# Fitting a Minibinder to a Biotin Carboxyl Carrier Protein

How do you grip a surface made mostly of loops? This site offered proline rings and a phenylalanine to pack against, but among them lay exposed backbone and acidic side chains, which give up their water reluctantly. A binder had to suit both kinds of chemistry at once.

Our target was the biotin carboxyl carrier protein of acetyl-CoA carboxylase from a Chloroflexia bacterium, and the binder was an 80-residue helical protein. All the structures and binding outcomes here came from computation, and none from measurement.

Target sequence: MMRGGGMTELDLAFGTVSIRLRGGPVSATLTTSLGADEPEPPPPPDALGDLLTAPMIGTFYASPTPGTPPFVEAGDAVAAGQIIGIIEAMKIMNEIPAEAGGMVEEVLVANGQPVEFGTPLIRLRLERGTAP

Starting binder: SQTRRVWKLWLRIIYQIKDPAIRQKMLALLAEFYAKYKDRANFTKAQMAEIRNAMRDFLIKNGLPESLIKEMDRFYKANQ

Computed backbone of the complex, before any changes:
């Protein structure tokens, strides 16, 4: 069953790898130098940040309709699967879910702003694995 | 703020509703409360009860899944 187009299905494999690579640890070459003597020998105050990006082209709406509150604002907690905005394309309102739970650090797009694939919408501070 | 967390709860629940007509009705109800209270940081106990009861009544009258009612109940217990 070919749902969601081929690029999205690459996401399936990428999603697993992407999460690990972004959250992680593998080959730290992404960040700075390859040496053990990090350019940042002091403890890094790195925020666990992740960008929720637009999965499609369209117009971003931060609220479902005029006169309602925005889906999320800086400082809000979000759960995985929670709708954080809408992208309208060709009169279809596409609800955009959060891929992971965390705290909204910043909403990076304005209500009514045109967006494309990959446009950063929201910066999240992710929750590291939940420990009961 | 407490009010902002309540608005986010409403939206979280609304967008789990599959029926677009029911969703639109609940959005309209949210818009009424939002216009009435949006500039407050906190609700009085009476206002919180009014808003909670309106949400609960809507979910029940429209036959929405119990999971939504449980999510609402969890939230209001945690934010009393």
């Amino acid at each position: 069953m070919m749902r969601g187009g081929g690029m999205t299905e690459l996401d399936l494999a990428f999603g697993t790898v992407s999460i690990r690579l972004r959250g992680g640890p593998v080959s730290a070459t992404l960040t700075t130098s390859l040496g053990a003597d990090e350019p940042e020998p002091p403890p890094p105050p790195d925020a666990l940040g992740d960008l929720l990006t637009a999965p499609m082209i369209g117009t971003f709406y931060a609220s479902p309709t005029p006169g309602t509150p925005p889906f999320v604002e800086a400082g809000d907690a979000v759960a995985a699967g929670q709708i954080i905005g809408i992208i309208e394309a060709m009169k279809i309102m596409n609800e955009i879910p959060a891929e992971a739970g965390g705290m909204v650090e910043e909403v990076l797009v304005a209500n009514g702003q045109p967006v494309e694939f990959g446009t950063p919408l929201i910066r999240l501070r992710l929750e590291r694995g939940t420990a009961p | 703020s407490q009010t902002r967390r309540v608005w986010k709860l409403w939206l979280r629940i609304i967008y789990q509703i599959k029926d677009p007509a029911i969703r639109q009705k609940m959005l309209a109800l949210l818009a009424e409360f939002y216009a009435k209270y949006k500039d407050r940081a906190n609700f009085t106990k009476a206002q919180m009860a009014e808003i909670r009861n309106a949400m609960r009544d809507f979910l029940i009258k429209n036959g929405l899944p119990e999971s939504l009612i449980k999510e609402m109940d969890r939230f209001y217990k945690a934010n009393q």

Each trial made one or more swaps in the template, meaning the best design up to that point, and was judged against it.

## Trial 1: R4V/K8E/A31K/Y34I

On the binder's first helix, Arg4 formed a salt bridge with target Asp76, and Lys8 with target Glu73 and Asp76. On its second helix, Ala31 grazed target Gly67 and Thr68, while Tyr34 rested on those and Pro69. As far as predicted binding went, R4V/K8E/A31K/Y34I was highly detrimental. No reliable pose emerged. Removing positive charge and adding a carboxylate beside an acidic patch plausibly hurt, though no single swap could be blamed.

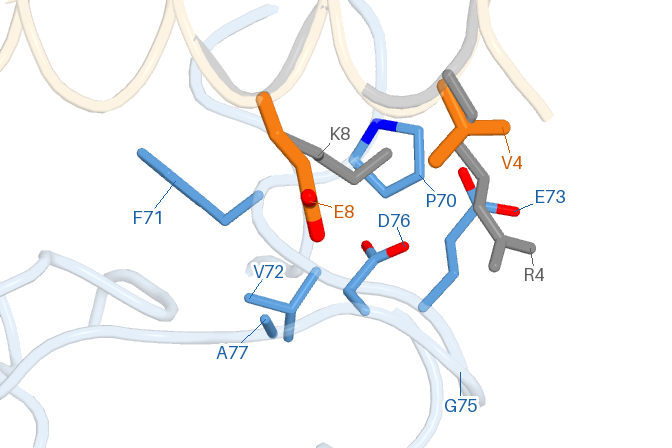
K8E and R4V laid onto the earlier pose near target Glu73 and Asp76, with old side chains gray, new ones orange and target residues blue. In every panel, a dashed line is a polar contact in that particular model; some don't hold up in repeat predictions, and the text doesn't count them.

## Trial 2: R4H/K8R/Y15Q/A31N

This set again changed binder Arg4, Lys8 and Ala31, along with Tyr15, which lay against target Pro64, Phe71, Ile86 and Glu95. When R4H/K8R/Y15Q/A31N was made, predicted binding went down sharply, and the binder could not be placed with confidence. Position 8 stayed positive, so the trouble may have lain in losing Arg4's charge or Tyr15's broad ring.

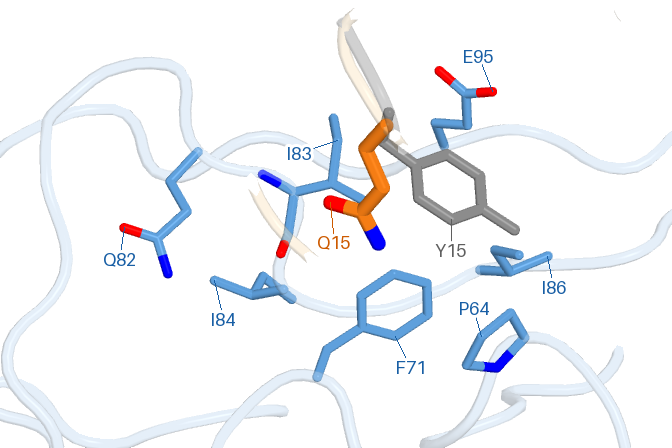
Y15Q laid onto the earlier pose, among target Pro64, Phe71, Ile86 and Glu95.

## Trial 3: R4H

Here Arg4 changed alone. Besides pairing with target Asp76, it leaned on Glu73 and hydrogen-bonded to the Ala74 backbone. The R4H variant was predicted to bind less tightly than the template. Its position on the target was uncertain, but histidine is shorter and mostly uncharged at neutral pH, probably making it a poorer partner for these acids.

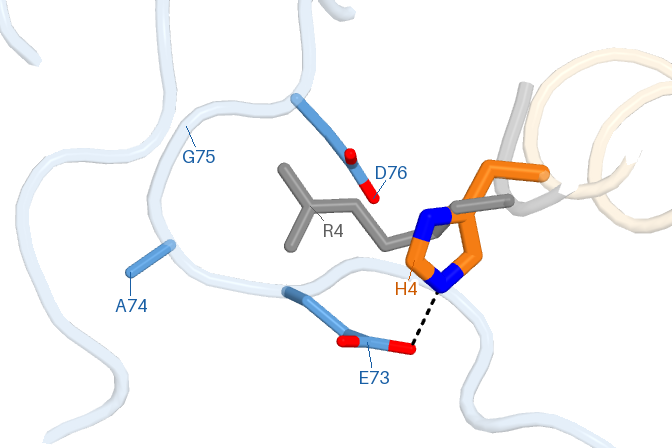
R4H beside target Glu73, Ala74 and Asp76.

## Trial 4: R4H/L11W/Y15L/Y34V

Binder Leu11 sat amid target Pro64, Pro69 and Phe71. It changed together with Arg4 at the acidic patch, Tyr15 on target Phe71 and Tyr34 on the Gly67–Pro69 stretch. In the modeled complex, R4H/L11W/Y15L/Y34V bound far less favorably than the template. With no dependable pose, we could only suspect that tryptophan's bulk or the loss of tyrosine packing compounded the cost of histidine.

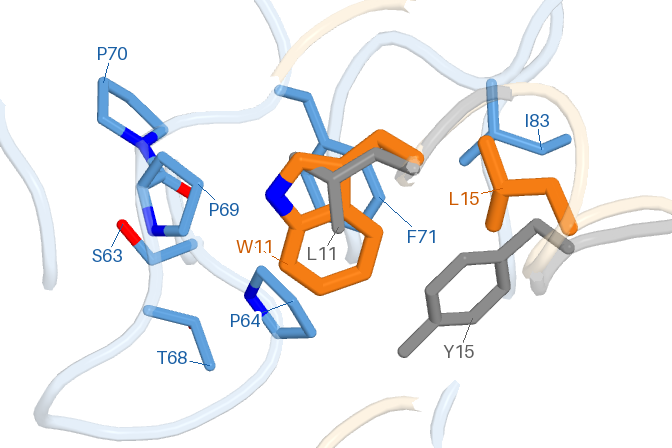
L11W and Y15L laid onto the earlier pose, near target Pro64, Pro69, Phe71 and Ile83.

## Trial 5: L11Y

Binder Leu11 offered only hydrocarbon to target Pro64, Pro69 and Phe71. The modeled complex suggested that L11Y tightened binding, and this variant became the template. Tyr11 kept that packing and added hydrogen bonds to target Thr68 and the Pro69 backbone. The likely advantage was a ring suited to prolines, tipped with a hydroxyl that could satisfy the loop's polar groups.

Neighbors adjusted too. Binder Arg4 gained hydrogen bonds to the backbone of target Pro70 and Phe71, while Lys8 stopped packing on target Asp76 and Tyr15 left Pro64.

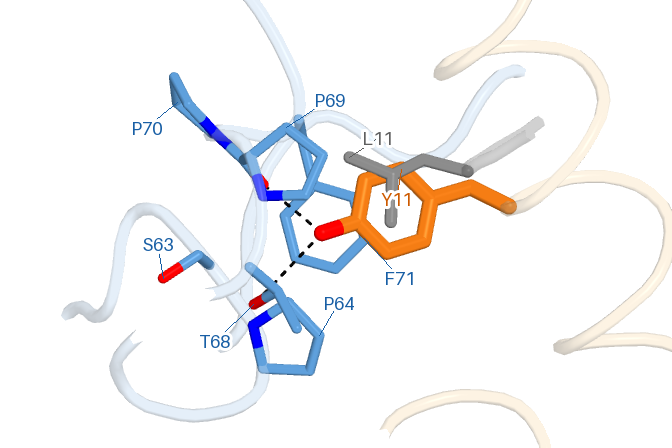
L11Y among target Pro64, Thr68, Pro69 and Phe71.

## Trial 6: K8R/Y11R/L27Y/Y34E

Binder Lys8 now hydrogen-bonded to the target's Ala77 backbone and touched Gln82. Tyr11 nestled among the target's prolines, Leu27 touched Pro64, and Tyr34 covered Gly67 through Pro69. With K8R/Y11R/L27Y/Y34E, binding was expected to be much poorer. The modeling settled on no trustworthy arrangement. Putting charges where aromatic rings had covered a proline-rich loop was one plausible cause.

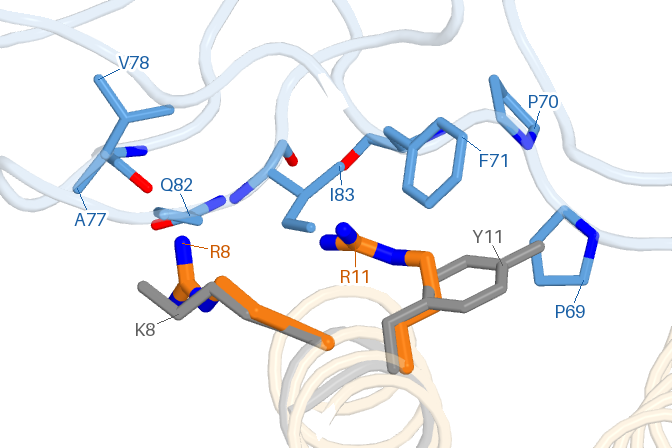
Y11R and K8R laid onto the earlier pose, near target Pro69, Phe71, Ala77 and Gln82.

## Trial 7: R4K

In the template, binder Arg4 bridged to target Glu73 and Asp76 while hydrogen-bonding to the Pro70 and Phe71 backbone. For predicted binding, R4K was detrimental. Lys4 preserved the salt bridges but lost the backbone bonds and the packing. Charge alone, it seemed, was not enough: arginine's flat guanidinium group can donate hydrogen bonds across a wider span than lysine's amine.

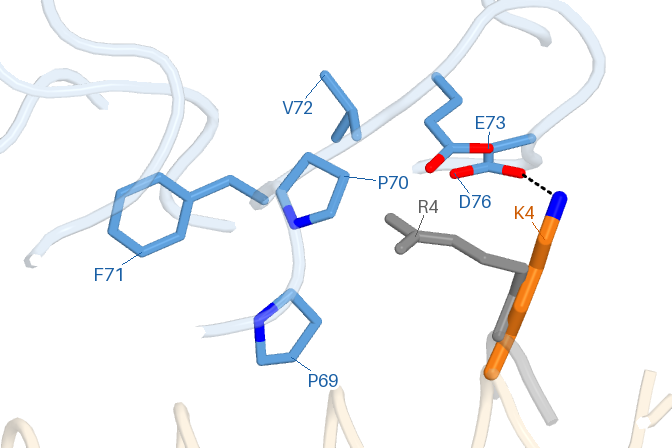
R4K with target Pro70, Phe71, Glu73 and Asp76.

## Trial 8: L27Q

Leu27, on the binder's second helix, rested against target Pro64. Making L27Q sent predicted binding steeply down. Gln27 still touched Pro64 and even added a hydrogen bond to target Thr65, but binder Arg4 lost its bonds to the Pro70 and Phe71 backbone. Perhaps the amide was costly to bury, or shifted how the binder sat. A new hydrogen bond did not guarantee a gain.

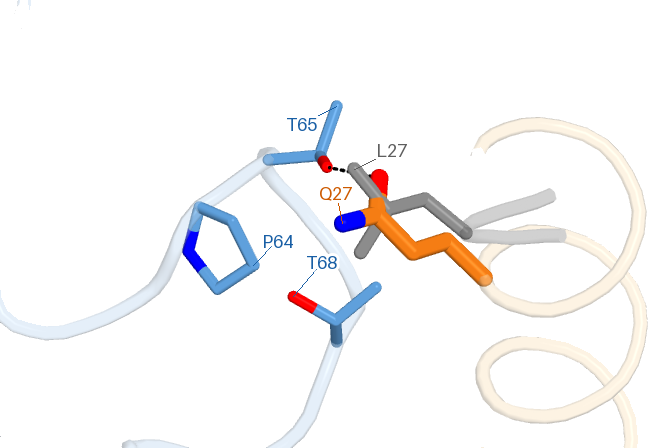
L27Q next to target Pro64, Thr65 and Thr68.

## Trial 9: Y11M

Binder Tyr11 packed against target Pro64, Pro69 and Phe71, and hydrogen-bonded to Thr68 and the Pro69 backbone. The Y11M variant was computed to bind much less tightly than the template. Methionine kept the packing partners but lost the hydrogen bonds, and Arg4's backbone bonds went too. Extra packing by binder Lys8, Tyr15 and Leu27 did not compensate, suggesting that hydrophobic contact could not replace tyrosine's ring and hydroxyl.

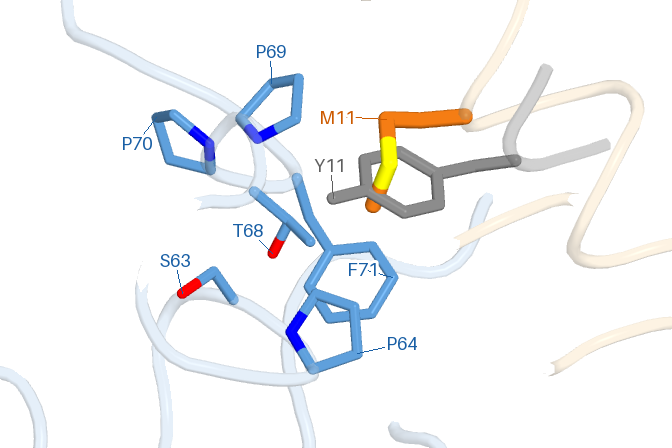
Y11M among target Pro64, Thr68, Pro69 and Phe71.

## Trial 10: K8R/Y11L/E66Q/D73E

This trial returned binder Tyr11 to leucine and changed Lys8, the partner of target Ala77 and Gln82. The binder's own Glu66 and Asp73, on its fourth helix, had no lasting target contact. In the modeled complex, K8R/Y11L/E66Q/D73E bound far less favorably. Arg8 kept the Ala77 bond, but Leu11 touched only Pro64 and Phe71, and Arg4 traded its Pro70 and Phe71 backbone bonds for one to Ala74. Given the earlier single swaps, losing Tyr11 was the leading suspect.

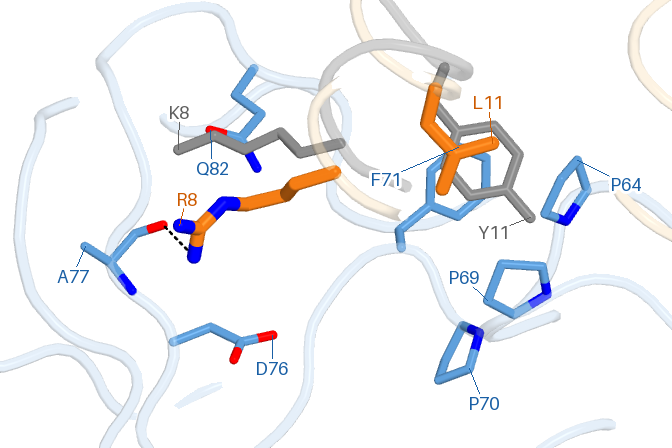
Y11L and K8R near target Pro64, Phe71, Ala77 and Gln82.

## Trial 11: R4Y

We return to binder Arg4, which linked the target's Glu73 and Asp76 with its Pro70 and Phe71 backbone. The modeling suggested that R4Y greatly loosened binding, and it yielded no convincing pose. A neutral phenol cannot form salt bridges, so the side chain that suited position 11 was probably mismatched with this acidic patch.

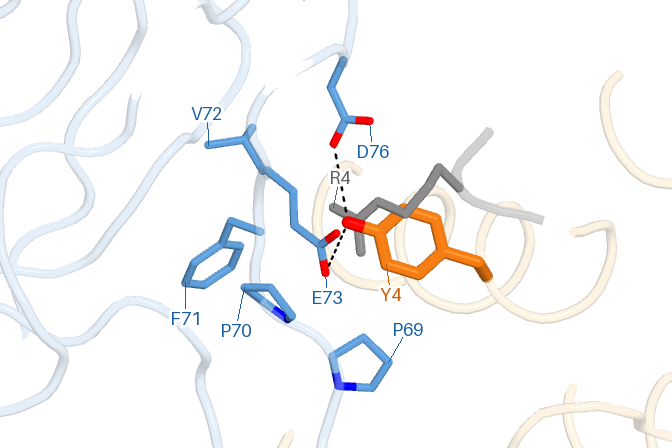
R4Y beside target Pro70, Phe71, Glu73 and Asp76.

## Trial 12: R4W/Y15F/L30K/Y34R

Alongside Arg4 at the acidic patch, this set changed binder Tyr15, now against target Phe71, Ile83 and Glu95, and Leu30 and Tyr34, both on target Pro69. With R4W/Y15F/L30K/Y34R, binding was predicted to be far poorer. The binder's placement remained unresolved. The chemistry looked inverted, with an aromatic ring facing acids and charges facing proline, but the individual costs were unknown.

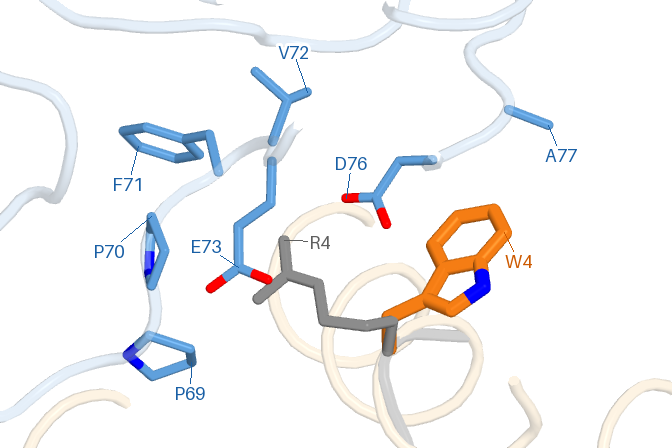
R4W laid onto the earlier pose, near target Pro70, Phe71, Glu73 and Asp76.

## Trial 13: R4H/W7V/L30V/Y34H

Binder Trp7, Leu30 and Tyr34 all pressed on target Pro69, while Arg4 held the nearby acids and backbone. In terms of computed binding, R4H/W7V/L30V/Y34H was strongly detrimental. His4 hydrogen-bonded to target Glu73 without a salt bridge. Val7 and His34 still touched Pro69, and His34 bonded to the Gly67 backbone, but Val30 fell out of contact. Binder Lys8 turned from target Ala77 toward the acids. Thinner cover over Pro69 may have added to the loss of arginine.

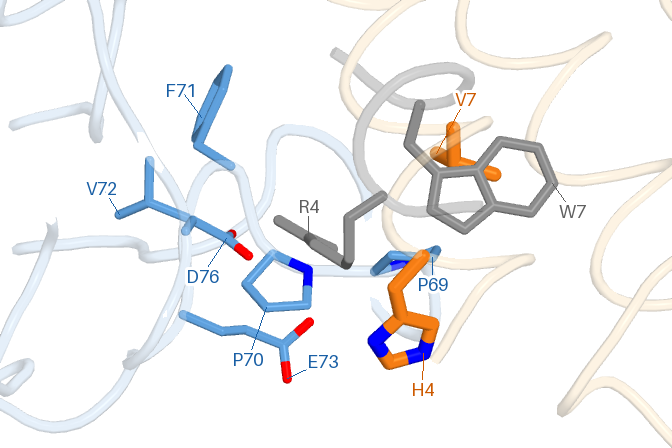
R4H and W7V near target Pro69, Glu73 and Asp76.

## Trial 14: K8Q

The template's Lys8 hydrogen-bonded to the target's Ala77 backbone and touched Gln82. When K8Q was made, predicted binding went up, and the variant became the template. Gln8 kept the Ala77 bond and packed against Asp76 instead. Lysine had no salt bridge in the preceding template, so a neutral amide may have supplied the same bond at a lower cost of shedding water.

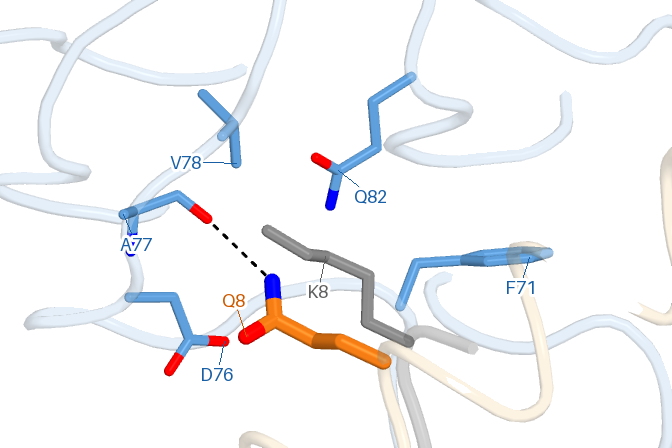
K8Q near target Asp76, Ala77 and Gln82.

## Trial 15: L59M

Leu59, on the binder's third helix, made no sustained contact with the target. The L59M variant was predicted to bind about as tightly as the template, and was not carried forward. Methionine also stayed clear of the target, as one might expect of a conservative swap away from the interface.

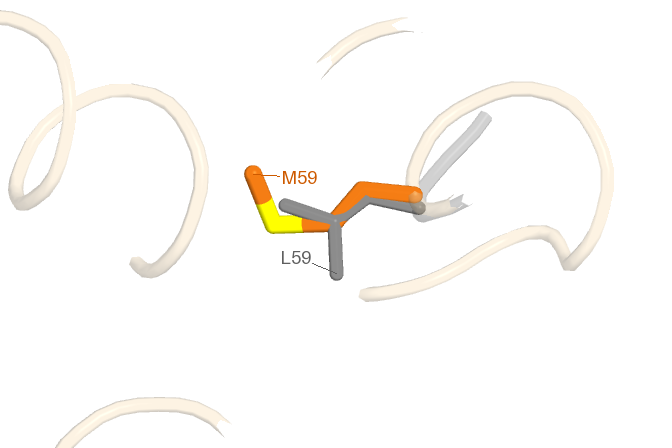
L59M, with no target residue close enough to be drawn.

## Trial 16: W10Y/R40K/F43L/D73E

These swaps involved binder Trp10 on the first helix, Arg40 and Phe43 in a loop, and Asp73 on the fourth helix, none in steady contact with the target. In the modeled complex, W10Y/R40K/F43L/D73E bound more favorably than the template, and the whole set was kept. The new residues made no lasting target contacts either, so contacts did not explain the gain, and no one swap could be credited.

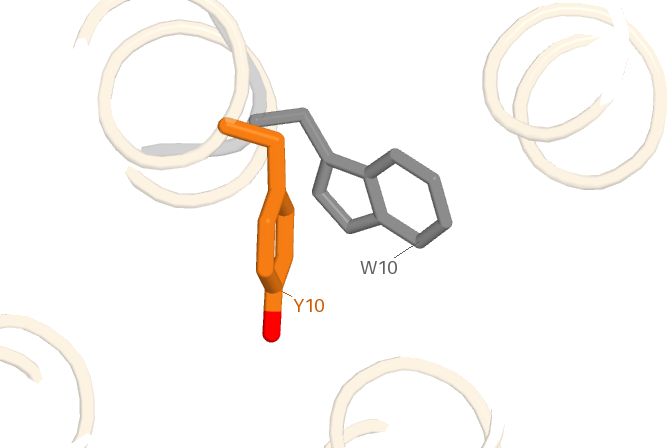
W10Y, with no target residue near enough to appear.

## What this target wants from a binder

The best design combined L11Y, K8Q and W10Y/R40K/F43L/D73E. It was predicted to bind far better than the starting binder, with a confidently modeled interface.

Final binder: SQTRRVWQLYYRIIYQIKDPAIRQKMLALLAEFYAKYKDKANLTKAQMAEIRNAMRDFLIKNGLPESLIKEMERFYKANQ

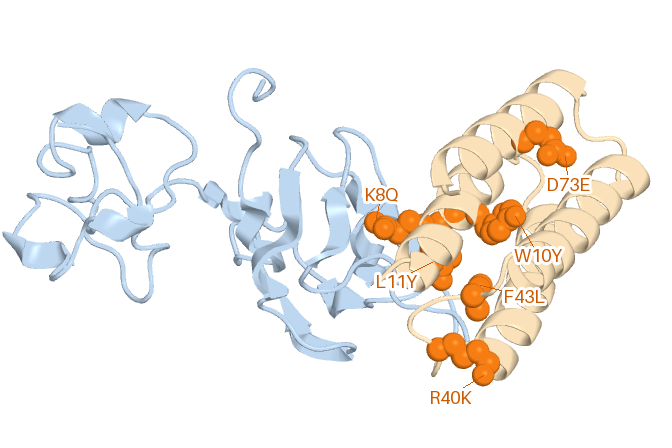
The whole final complex, with the target pale blue, the binder pale orange and side chains that differ from the start as orange spheres.

The predictions favored a first helix carrying arginine at position 4, to engage target Glu73 and Asp76 together with the Pro70 and Phe71 backbone. At position 11 they favored tyrosine, which packed among target Pro64, Pro69 and Phe71 while hydrogen-bonding to the loop. With that tyrosine in place, they preferred neutral glutamine to lysine at position 8, facing the target's Ala77 backbone.

Around these, the favored design kept hydrophobic cover: binder Leu27 on target Pro64, Trp7, Leu30 and Tyr34 on Pro69, and Tyr15 on Phe71 and Ile83. Of those binder residues, only Leu27 was changed alone, so the evidence for the others was weaker.

The predictions argued against histidine, lysine or tyrosine at position 4, leucine or methionine at 11, and glutamine at 27. More tentatively, they discouraged shrinking or charging the side chains over Pro69. Above all, they favored side chains that could pack against these loops and hydrogen-bond to their exposed backbone at the same time.